Q: The target is a NUDIX hydrolase from Actinomycetes, or possibly one domain of it: MASQHRETHGAAGVCLTHPGELVLISHEGDHWGLPAARPEGNEQPEETLVREILEEACALVTGYRLLGFSRSLCIEGHERGLVLVQSYWRAEVMVQPYEPRFEVRHRRLIPADPGSTFPLPRILAI

The starting antibody Fv, numbered sequentially along each chain, is: VH: EVQLQQSGPDLVKPGASVKISCKTSGYNFNLAYIHWVKQSHGKSLEWIGGILPLSGETSYNQKFKDKATMTVDKSSSTGYMELRSLTSEDSAVYYCTRFDPPEDLSTMKLYWGQGTLVTVSS VL: DIQMTQTTSSLSASLGDRVTITCSASQGVSYYLNWYQQKPDGTVKLLIYYISSLKSGVPSRFSGSGSGTDYSLTISNLEPEDIATYYCQQLYSYPWTFGGGTKLEIK

Co-folded model of the target and the binder:
């Protein structure tokens, strides 16, 4: 059987609470972004999504939809020449009290506004 | 319509163990916790804990951490809860329940199993 | 732990009545408040999630409201199939906790 599947180097979540708040995370409180991670083992992209949202944002996924992919070329370092494909997902979430267990130590909820001050990454259609 | 199918009732002796199953249907077994709830005397509901099949990660209500053990079998899409060292206080109906996240964001899909009666004969 | 209290354990009403069942929390639970219906045969179903969102397939005579620590489930036109016990649940923090239930009976 030919292995024809969407290989990705990660999944990222545009996570929204019920009232429409966007969930952002930060390692040190100074640079904020979406929950995102590379797959572990043989995870499918939605499994990576669920795990990273739980681990980085202390949130439970109650729904999800693929938005698309981004592509970037590694120009330096150990992965030079690699095209990195990141899947992006809209996720509905229930946030739990924030108890960080990993390198991500901060969480912020902001109003989700199409013209917000937080720029979303470019998403490739699938 | 029932999305979670639990094992049938058990009559057990004090000091023994019982293992209750919760077979899920649908697609996405790995993506959501299976939670377990105890209902004593048909009235009070108590959350026992939850397990995420993706990783096996568990969260237990402290009241039950020495009584219950939750596991999953990914190949059969089935969750299990074992109750050990049974006493008459463990006689209850036990439910599994689960948020089954849809791929379309349209609604919350939360289901309960039909319940499993455990009777500990003293 | 967050305690959920339904002070009315049993409620009798006539067909067609408007019935309100209340639930209070020992602290705020944000939006994470669900209502469940348990039929006499033990079947449990979600009625309302996130305080006021009606689950698909649930009759529109059911509604939920509240904020902070005080929440309500209202049945606007009581039907015979509404004989059940109704529970609130907070899902704000572990351990998740339930109210003690309100058994609804038809006179």
């Amino acid at each position: 059987m030919a292995s024809q599947h969407r290989e990705t180097h990660g999944a990222a979540g545009v996570c929204l609470t019920h009232p429409g708040e966007l969930v952002l995370i930060s390692h040190e409180g100074d640079h904020w972004g979406l929950p995102a991670a590379r797959p572990e083992g043989n995870e499918q992209p939605e499994e990576t999504l669920v795990r990273e949202i739980l681990e980085e944002a202390c949130a439970l996924v109650t729904g999800y939809r693929l938005l698309g992919f981004s592509r970037s070329l590694c120009i330096e370092g150990h992965e030079r020449g690699l095209v990195l494909v990141q899947s992006y997902w809209r996720a509905e979430v229930m946030v739990q009290p924030y108890e960080p267990r990993f390198e991500v130590r901060h969480r912020r909820l902001i109003p989700a506004d199409p013209g917000s001050t937080f720029p979303l990454p470019r998403i490739l259609a699938i | 319509e029932v999305q979670l199918q639990q094992s049938g009732p058990d009559l057990v002796k004090p000091g023994a163990s019982v293992k209750i199953s919760c077979k899920t249907s649908g697609y996405n077994f790995n993506l959501a916790y299976i939670h377990w709830v105890k209902q004593s005397h048909g009235k009070s509901l108590e959350w026992i804990g939850g397990i995420l099949p993706l990783s096996g990660e568990t969260s237990y209500n402290q009241k039950f951490k020495d009584k219950a053990t939750m596991t999953v079998d990914k190949s059969s899409s089935t969750g299990y809860m074992e109750l050990r060292s049974l006493t008459s206080e463990d006689s209850a109906v036990y439910y599994c329940t689960r948020f089954d996240p849809p791929e379309d964001l349209s609604t919350m899909k939360l289901y309960w199993g039909q319940g499993t009666l455990v009777t500990v004969s003293s | 732990d967050i305690q959920m209290t339904q002070t009315t354990s049993s409620l009798s009403a006539s067909l067609g009545d408007r019935v309100t069942i209340t639930c209070s929390a020992s602290q705020g639970v944000s939006y994470y408040l669900n209502w469940y219906q348990q039929k006499p045969d033990g079947t449990v179903k979600l009625l309302i999630y996130y305080i006021s969102s009606l689950k698909s397939g649930v009759p529109s005579r059911f509604s939920g409201s509240g904020s902070g620590t005080d929440y309500s489930l209202t049945i606007s036109n009581l039907e015979p199939e509404d004989i059940a016990t109704y529970y609130c649940q907070q899902l704000y923090s572990y351990p998740w906790t339930f109210g003690g239930g309100t058994k609804l009976e038809i006179k």

A: All structures and binding effects here are model predictions, and experiments might show something different.

Q: The first design has heavy-chain L54V and S106G. Leu54, in CDR-H2, rests against target Glu47 and Arg51, while Ser106, in CDR-H3, has no steady contact. What happens?

A: The design is more likely to bind, by the model, and becomes the parent sequence. Val54 meets target Glu43 and Arg51, and the Gly106 backbone hydrogen-bonds to target Glu92. Heavy-chain Tyr33 also gains a hydrogen bond to the target's Val61 backbone. Glycine's flexibility may help the loop settle, but neither substitution is tested alone.

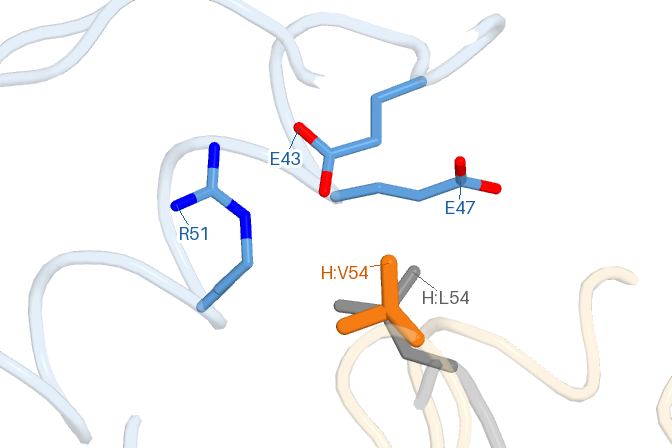
Heavy-chain L54V near target Glu43, Glu47 and Arg51, with the old side chain gray, the new one orange and target residues blue. Here and below, any dashes link polar atoms that lie close in one sampled model; the text counts only contacts that most of the models share.

Q: Heavy-chain Leu105, in CDR-H3, lies against target Gly63, Tyr64 and Arg90. What does L105P do?

A: Predicted binding is about the same, so the parent sequence stays. Pro105 touches target Gly63 and Glu92, and heavy-chain Gly106 loses its hydrogen bond. Neither that bond nor leucine's reach appears essential.

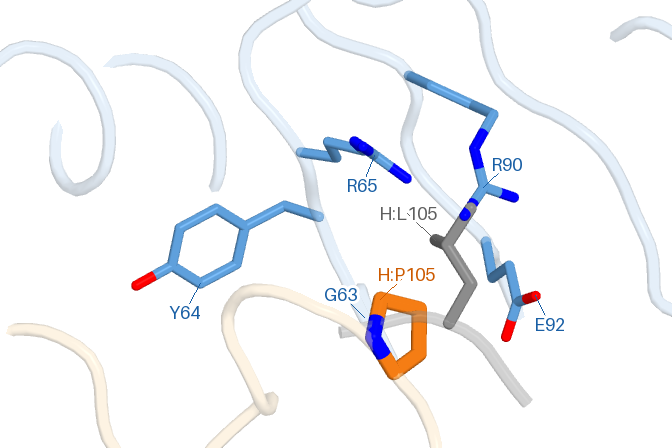
Heavy-chain L105P among target Gly63, Tyr64, Arg65, Arg90 and Glu92.

Q: What about heavy-chain P102L with E103L? Pro102 touches target Gly63 and forms a backbone hydrogen bond with Tyr64, which Glu103 also contacts.

A: By the model, this design is less likely to bind, and it is dropped. Leu102 pairs with the backbones of target Thr62 and Tyr64, and Leu103 still touches Tyr64, but heavy-chain Gly106 loses its bond to target Glu92. Two greasy side chains may suit this loop poorly, though the contacts give no clear explanation.

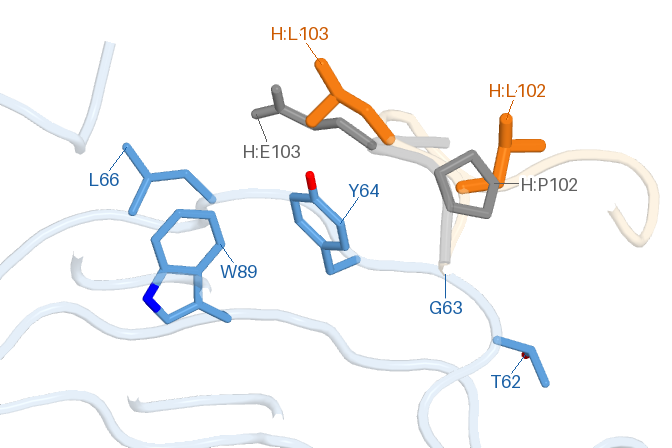
Heavy-chain P102L and E103L near target Thr62, Gly63 and Tyr64.

Q: Next come heavy-chain N28F, S55P and T107L with light-chain Y50R. Asn28 grazes target Glu47, Ser55 contacts Arg51, and Thr107 brushes Thr62 and Glu92. Tyr50 touches target His18 and hydrogen-bonds to Thr62.

A: The model finds this far less likely to bind, and it is discarded. It cannot place the antibody reliably, so there are no new contacts to interpret. Proline might distort CDR-H2, or arginine might replace the tyrosine ring poorly, but both are guesses.

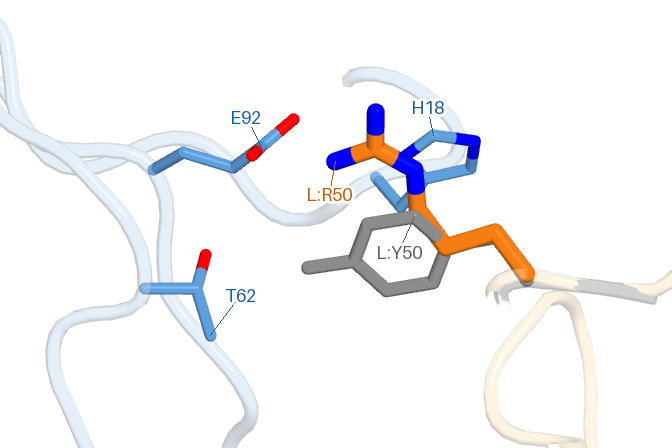
Light-chain Y50R, laid onto the parent sequence's pose, near target His18, Thr62 and Glu92.

Q: And heavy-chain Y33V with light-chain Y94F? Tyr33 touches target Val50 and Leu60 and bonds to the Val61 backbone. Tyr94 contacts target Gln96 and hydrogen-bonds to it through its own backbone.

A: The design is about as likely to bind, by the model, and is not kept. Val33 only skims Leu60, while Phe94 stays against Gln96 without the hydrogen bond. The lost contacts seem dispensable, or are offset by new ones, such as light-chain Tyr32 reaching target Val95.

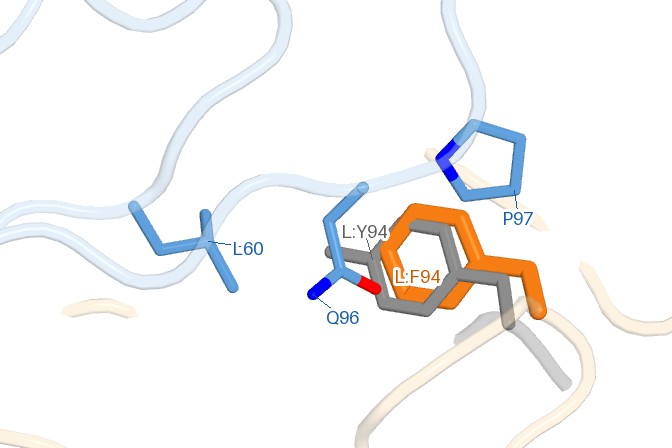
Light-chain Y94F near target Leu60, Gln96 and Pro97.

Q: What does heavy-chain P102S do alone? Pro102 still touches target Gly63 and pairs with the Tyr64 backbone.

A: It makes binding more likely, by the model, and joins the parent sequence. Ser102 forms backbone hydrogen bonds with both Thr62 and Tyr64. Unlike proline, serine has a backbone NH to donate, which plausibly helps it pair with this target strand. Leucine made the same bonds in a design that fared worse, so side-chain character or the accompanying E103L presumably matters too.

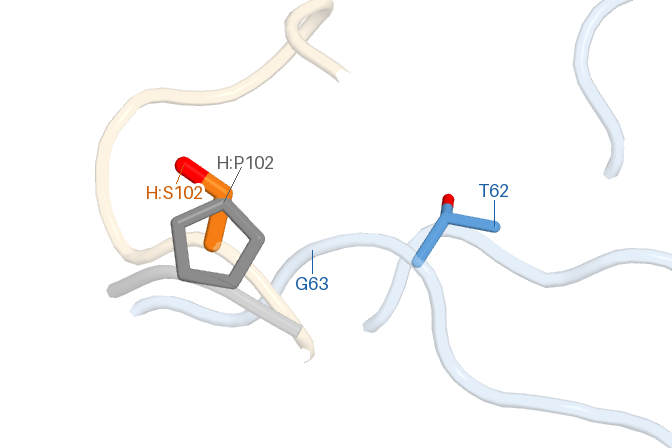
Heavy-chain P102S beside target Thr62 and Gly63.

Q: Now take heavy-chain T58D and S102K. Thr58, in CDR-H2, has no steady contact, and Ser102 has those backbone bonds.

A: The pair is less likely to bind, by the model, and is set aside. Lys102 keeps both bonds and Asp58 makes no lasting contact, while light-chain Tyr50 loses its hydrogen bond to target Thr62. That loss may contribute, but it cannot be traced to either substitution.

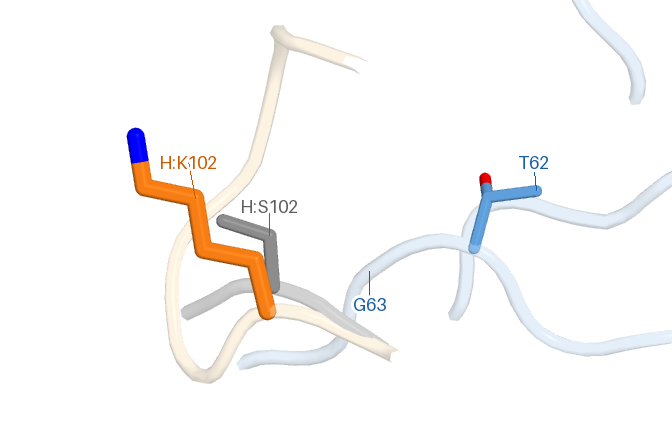
Heavy-chain S102K beside target Thr62 and Gly63.

Q: Another design combines heavy-chain N30R and L110I with light-chain Y31T and Y92N. Asn30 hydrogen-bonds to target Glu47, and Leu110 has no steady contact. Tyr31 lies against target His18 and Pro19, and Tyr92 grazes Val95 and Gln96.

A: By the model, it is more likely to bind, and all four enter the parent sequence. Arg30 forms a salt bridge with Glu47, and Thr31 hydrogen-bonds to His18. Ile110 and Asn92 remain marginal to the interface. A positive charge beside the target's acidic helix is an appealing explanation, though the credit belongs to the group.

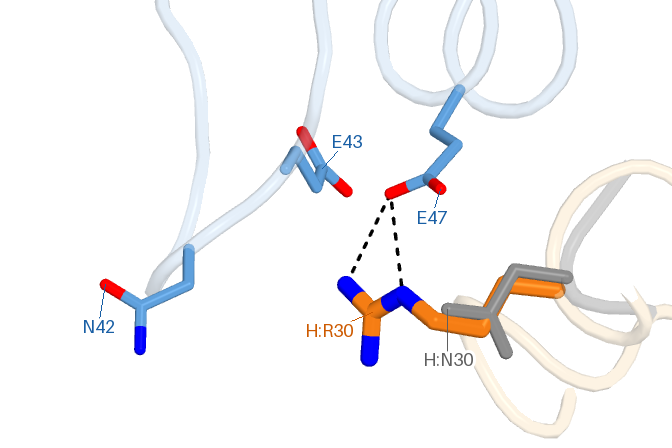
Heavy-chain N30R near target Asn42, Glu43 and Glu47.

Q: What of heavy-chain R30Y, L31E, Y33L and S102G? Arg30 has its salt bridge, and Leu31 touches target Glu46, Glu47, Val50 and Tyr64. Tyr33 meets target Val50, Leu60 and Val61, and Ser102 pairs with Thr62 and Tyr64.

A: This design is less likely to bind, by the model, and goes no further. Tyr30 touches Glu47 without a salt bridge, and Glu31 bonds to Tyr64 but leaves the target's glutamates. Leu33 keeps only Leu60, and Gly102 only Tyr64. Removing a positive charge and adding a negative one beside an acidic helix is a plausible cost.

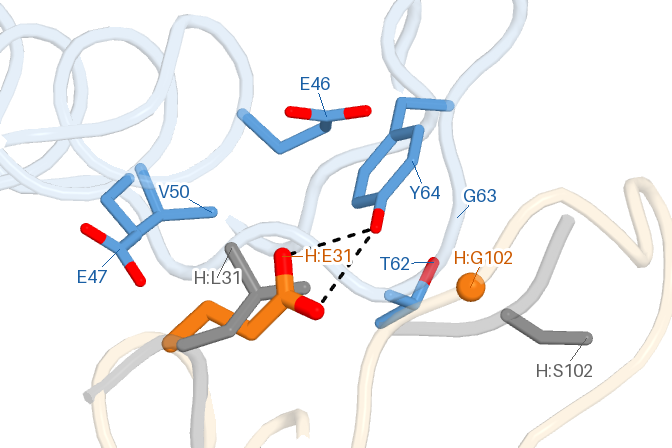
Heavy-chain L31E and S102G near target Glu46, Glu47, Val50, Thr62 and Tyr64.

Q: Heavy-chain Ser59, in CDR-H2, only brushes target Arg101. How does S59W fare?

A: The likelihood of binding is essentially unchanged in the model, and serine stays. Trp59 reaches target Leu54 and Leu60, but covering more hydrophobic surface brings no evident benefit here.

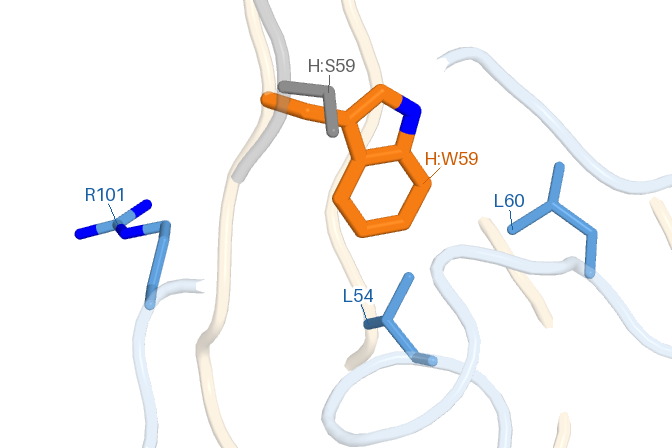
Heavy-chain S59W near target Leu54, Leu60 and Arg101.

Q: And heavy-chain S102Y with L105F? Ser102 pairs with target Thr62 and Tyr64, while Leu105 now spans target Gly63, Tyr64, Arg65, Arg90 and Glu92.

A: The model rates it about as likely to bind, so the parent sequence stands. Tyr102 keeps both backbone bonds, Phe105 adds target Ala91, and heavy-chain Asp104 gains a salt bridge with target Arg65. There seems to be room for rings, so position 102 need not be small.

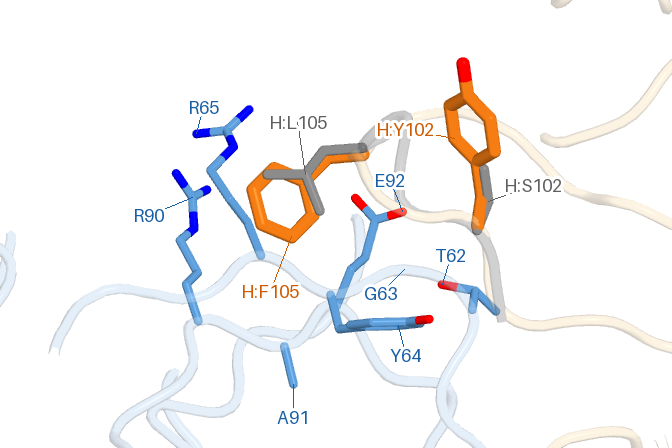
Heavy-chain L105F and S102Y near target Thr62, Tyr64, Arg65, Arg90, Ala91 and Glu92.

Q: Consider heavy-chain Y33M and T107I with light-chain Y50N and Y94H. Tyr33 contacts target Val50, Leu60 and Val61, and Thr107 skims Thr62. Tyr50 meets target His18 and Thr62, and Tyr94 meets Gln96 and Pro97.

A: Binding is less likely, by the model, and none is kept. Met33 retains only Leu60, Ile107 remains peripheral, and Asn50 loses the Thr62 hydrogen bond. His94 adds a bond to Gln96 but leaves Pro97. Replacing three tyrosines at once may thin the interface too much.

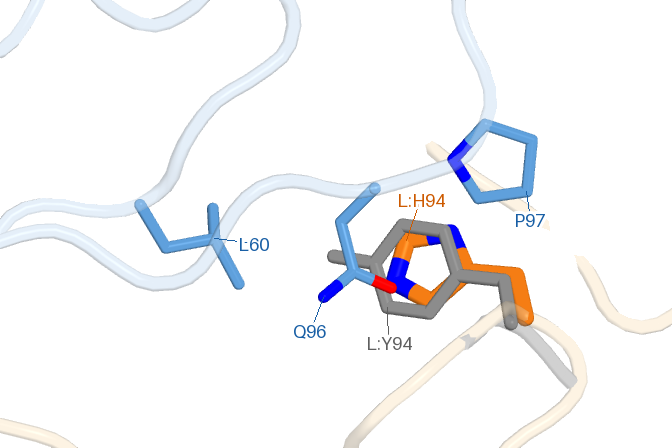
Light-chain Y94H near target Leu60, Gln96 and Pro97.

Q: What about heavy-chain R30H, Y33V and G106R with light-chain L91Y? Arg30 pairs with target Glu47, Tyr33 meets Val50, Leu60 and Val61, and Gly106 bonds to Glu92. Leu91 touches target Met94 and bonds to Gln96 through its backbone.

A: The model judges this less likely to bind, and it is dropped. His30 has a hydrogen bond in place of the salt bridge, Val33 hardly reaches Leu60, and Arg106 trades Glu92 for target His18. Tyr91 preserves leucine's contacts. Since Y33V was tolerated in an earlier design, suspicion leans toward positions 30 and 106.

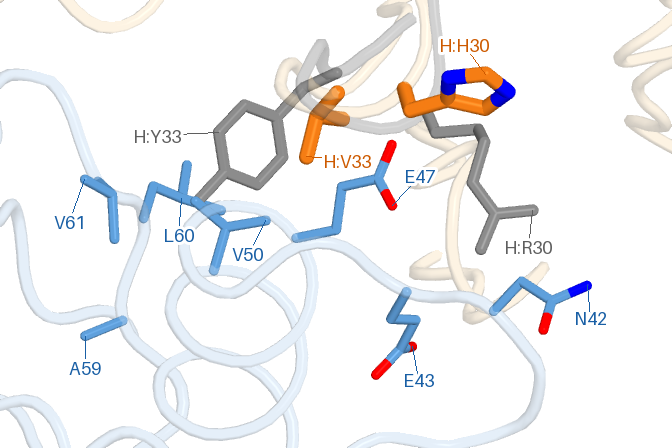
Heavy-chain R30H and Y33V near target Glu47, Val50, Leu60 and Val61.

Q: Light-chain Ser30, in CDR-L1, grazes target Pro19. What does S30L do?

A: It leaves binding about as likely, by the model, and is not adopted. Leu30 settles against Pro19, but that contact is probably too peripheral to matter.

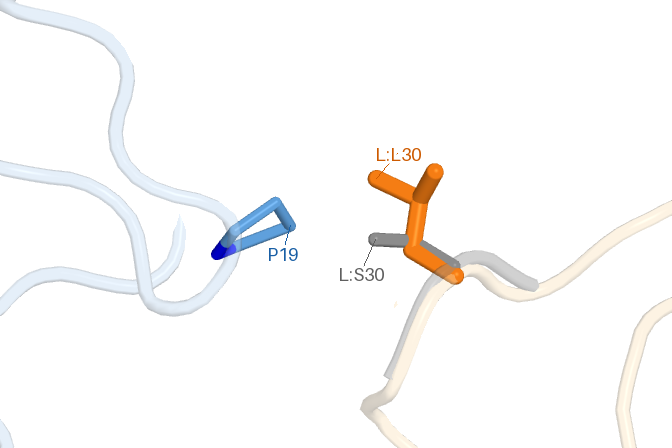
Light-chain S30L beside target Pro19.

Q: Now heavy-chain S59R comes with light-chain Y32R, N92D and S93L. Ser59 brushes target Arg101. Tyr32 bonds to the backbones of target His18 and Val93 and touches Pro19 and Met94. Asn92 skims target Val95 and Gln96, and Ser93 skims Gln96 and Pro97.

A: The combination is less likely to bind, by the model, and is discarded. Arg59 gains a salt bridge with target Glu99, Leu93 meets Pro97 and Asp92 stays marginal, but Arg32 keeps only Met94. Losing the tyrosine's ring contacts and hydrogen bonds may outweigh the gains.

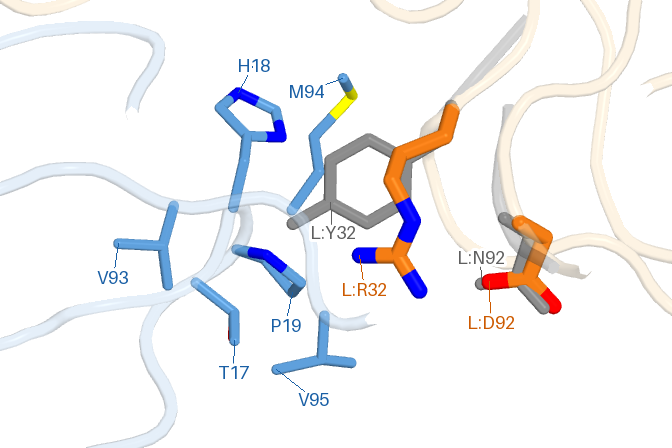
Light-chain Y32R and N92D near target His18, Pro19, Val93, Met94 and Val95.

Q: And heavy-chain P101R and L105R with light-chain Y32V and L91I? Pro101 lies against target Val61 and Tyr64, and Leu105 reaches Gly63, Tyr64, Arg65, Arg90 and Glu92. Tyr32 contacts target His18, Pro19, Val93 and Met94, and Leu91 contacts Met94 and Gln96.

A: By the model, this is far less likely to bind, and the parent sequence stays. Arg101 of the heavy chain loses Val61, and Arg105 sits near the like-charged target Arg90. Val32 keeps only Met94, while Ile91 behaves like leucine. Heavy-chain Ser102 and Glu103 both lose their bonds to target Tyr64, suggesting that disturbed strand pairing compounds the loss of Tyr32.

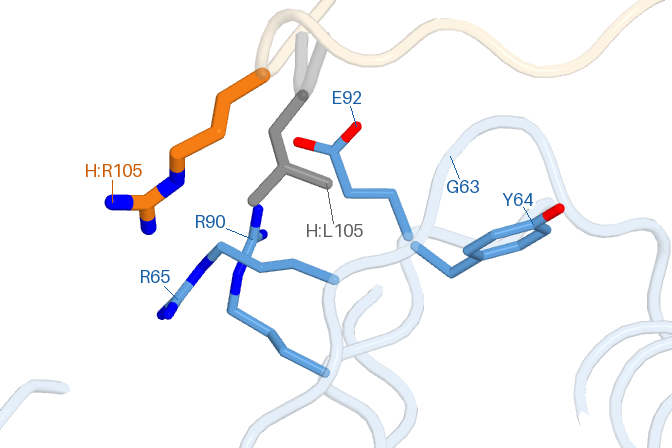
Heavy-chain L105R among target Gly63, Tyr64, Arg65, Arg90 and Glu92.

Q: What does heavy-chain L105K do alone, replacing the leucine that spans that patch around target Tyr64 and Arg90?

A: The design is about as likely to bind, by the model, and leucine stays. Lys105 gives up those contacts and sits near Arg90. A positive charge here is apparently tolerated, so it probably does not by itself explain the previous design's large drop.

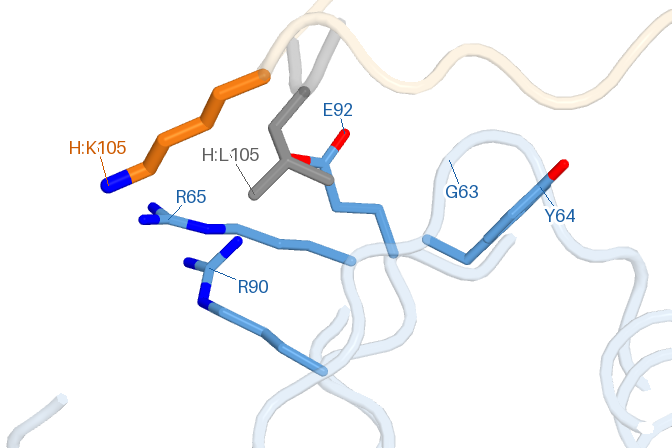
Heavy-chain L105K among target Gly63, Tyr64, Arg65, Arg90 and Glu92.

Q: Which design is best overall?

A: It carries heavy-chain N30R, L54V, P102S, S106G and L110I with light-chain Y31T and Y92N. By the model, it is far more likely to bind than the starting antibody, and its interface is confidently predicted. Its sequence is: VH: EVQLQQSGPDLVKPGASVKISCKTSGYNFRLAYIHWVKQSHGKSLEWIGGILPVSGETSYNQKFKDKATMTVDKSSSTGYMELRSLTSEDSAVYYCTRFDPSEDLGTMKIYWGQGTLVTVSS VL: DIQMTQTTSSLSASLGDRVTITCSASQGVSTYLNWYQQKPDGTVKLLIYYISSLKSGVPSRFSGSGSGTDYSLTISNLEPEDIATYYCQQLNSYPWTFGGGTKLEIK

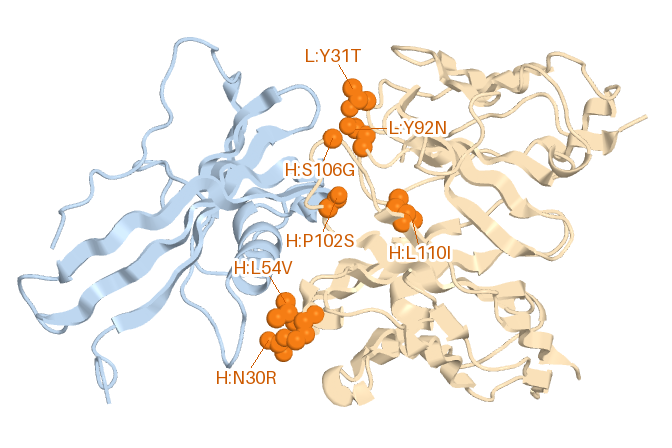
The final complex, with the target pale blue, the binder pale orange and the side chains that differ from the start as orange spheres.

Q: What does this target want from a binder?

A: The predictions favor a CDR-H3 that pairs with the backbone of target Thr62 and Tyr64. Serine in place of proline at heavy-chain 102 is the only improvement shown by a single substitution. The favored loop also retains Pro101 and Glu103 and has a flexible Gly106.

Beside the target's acidic helix, they favor heavy-chain Arg30 facing Glu47 and a hydrophobic Leu31. Around target His18, Thr62 and Met94, they favor light-chain Tyr32 and Tyr50, which combine a ring with a hydrogen-bonding tip. These preferences come from grouped substitutions and are less certain.

Heavy-chain 105 accepts varied side chains, and extra hydrophobic bulk at heavy-chain 59 or light-chain 30 brings no predicted gain. The predictions argue against combinations that remove the Glu47 salt bridge, replace light-chain Tyr32 or Tyr50, or break the backbone pairing with target Tyr64.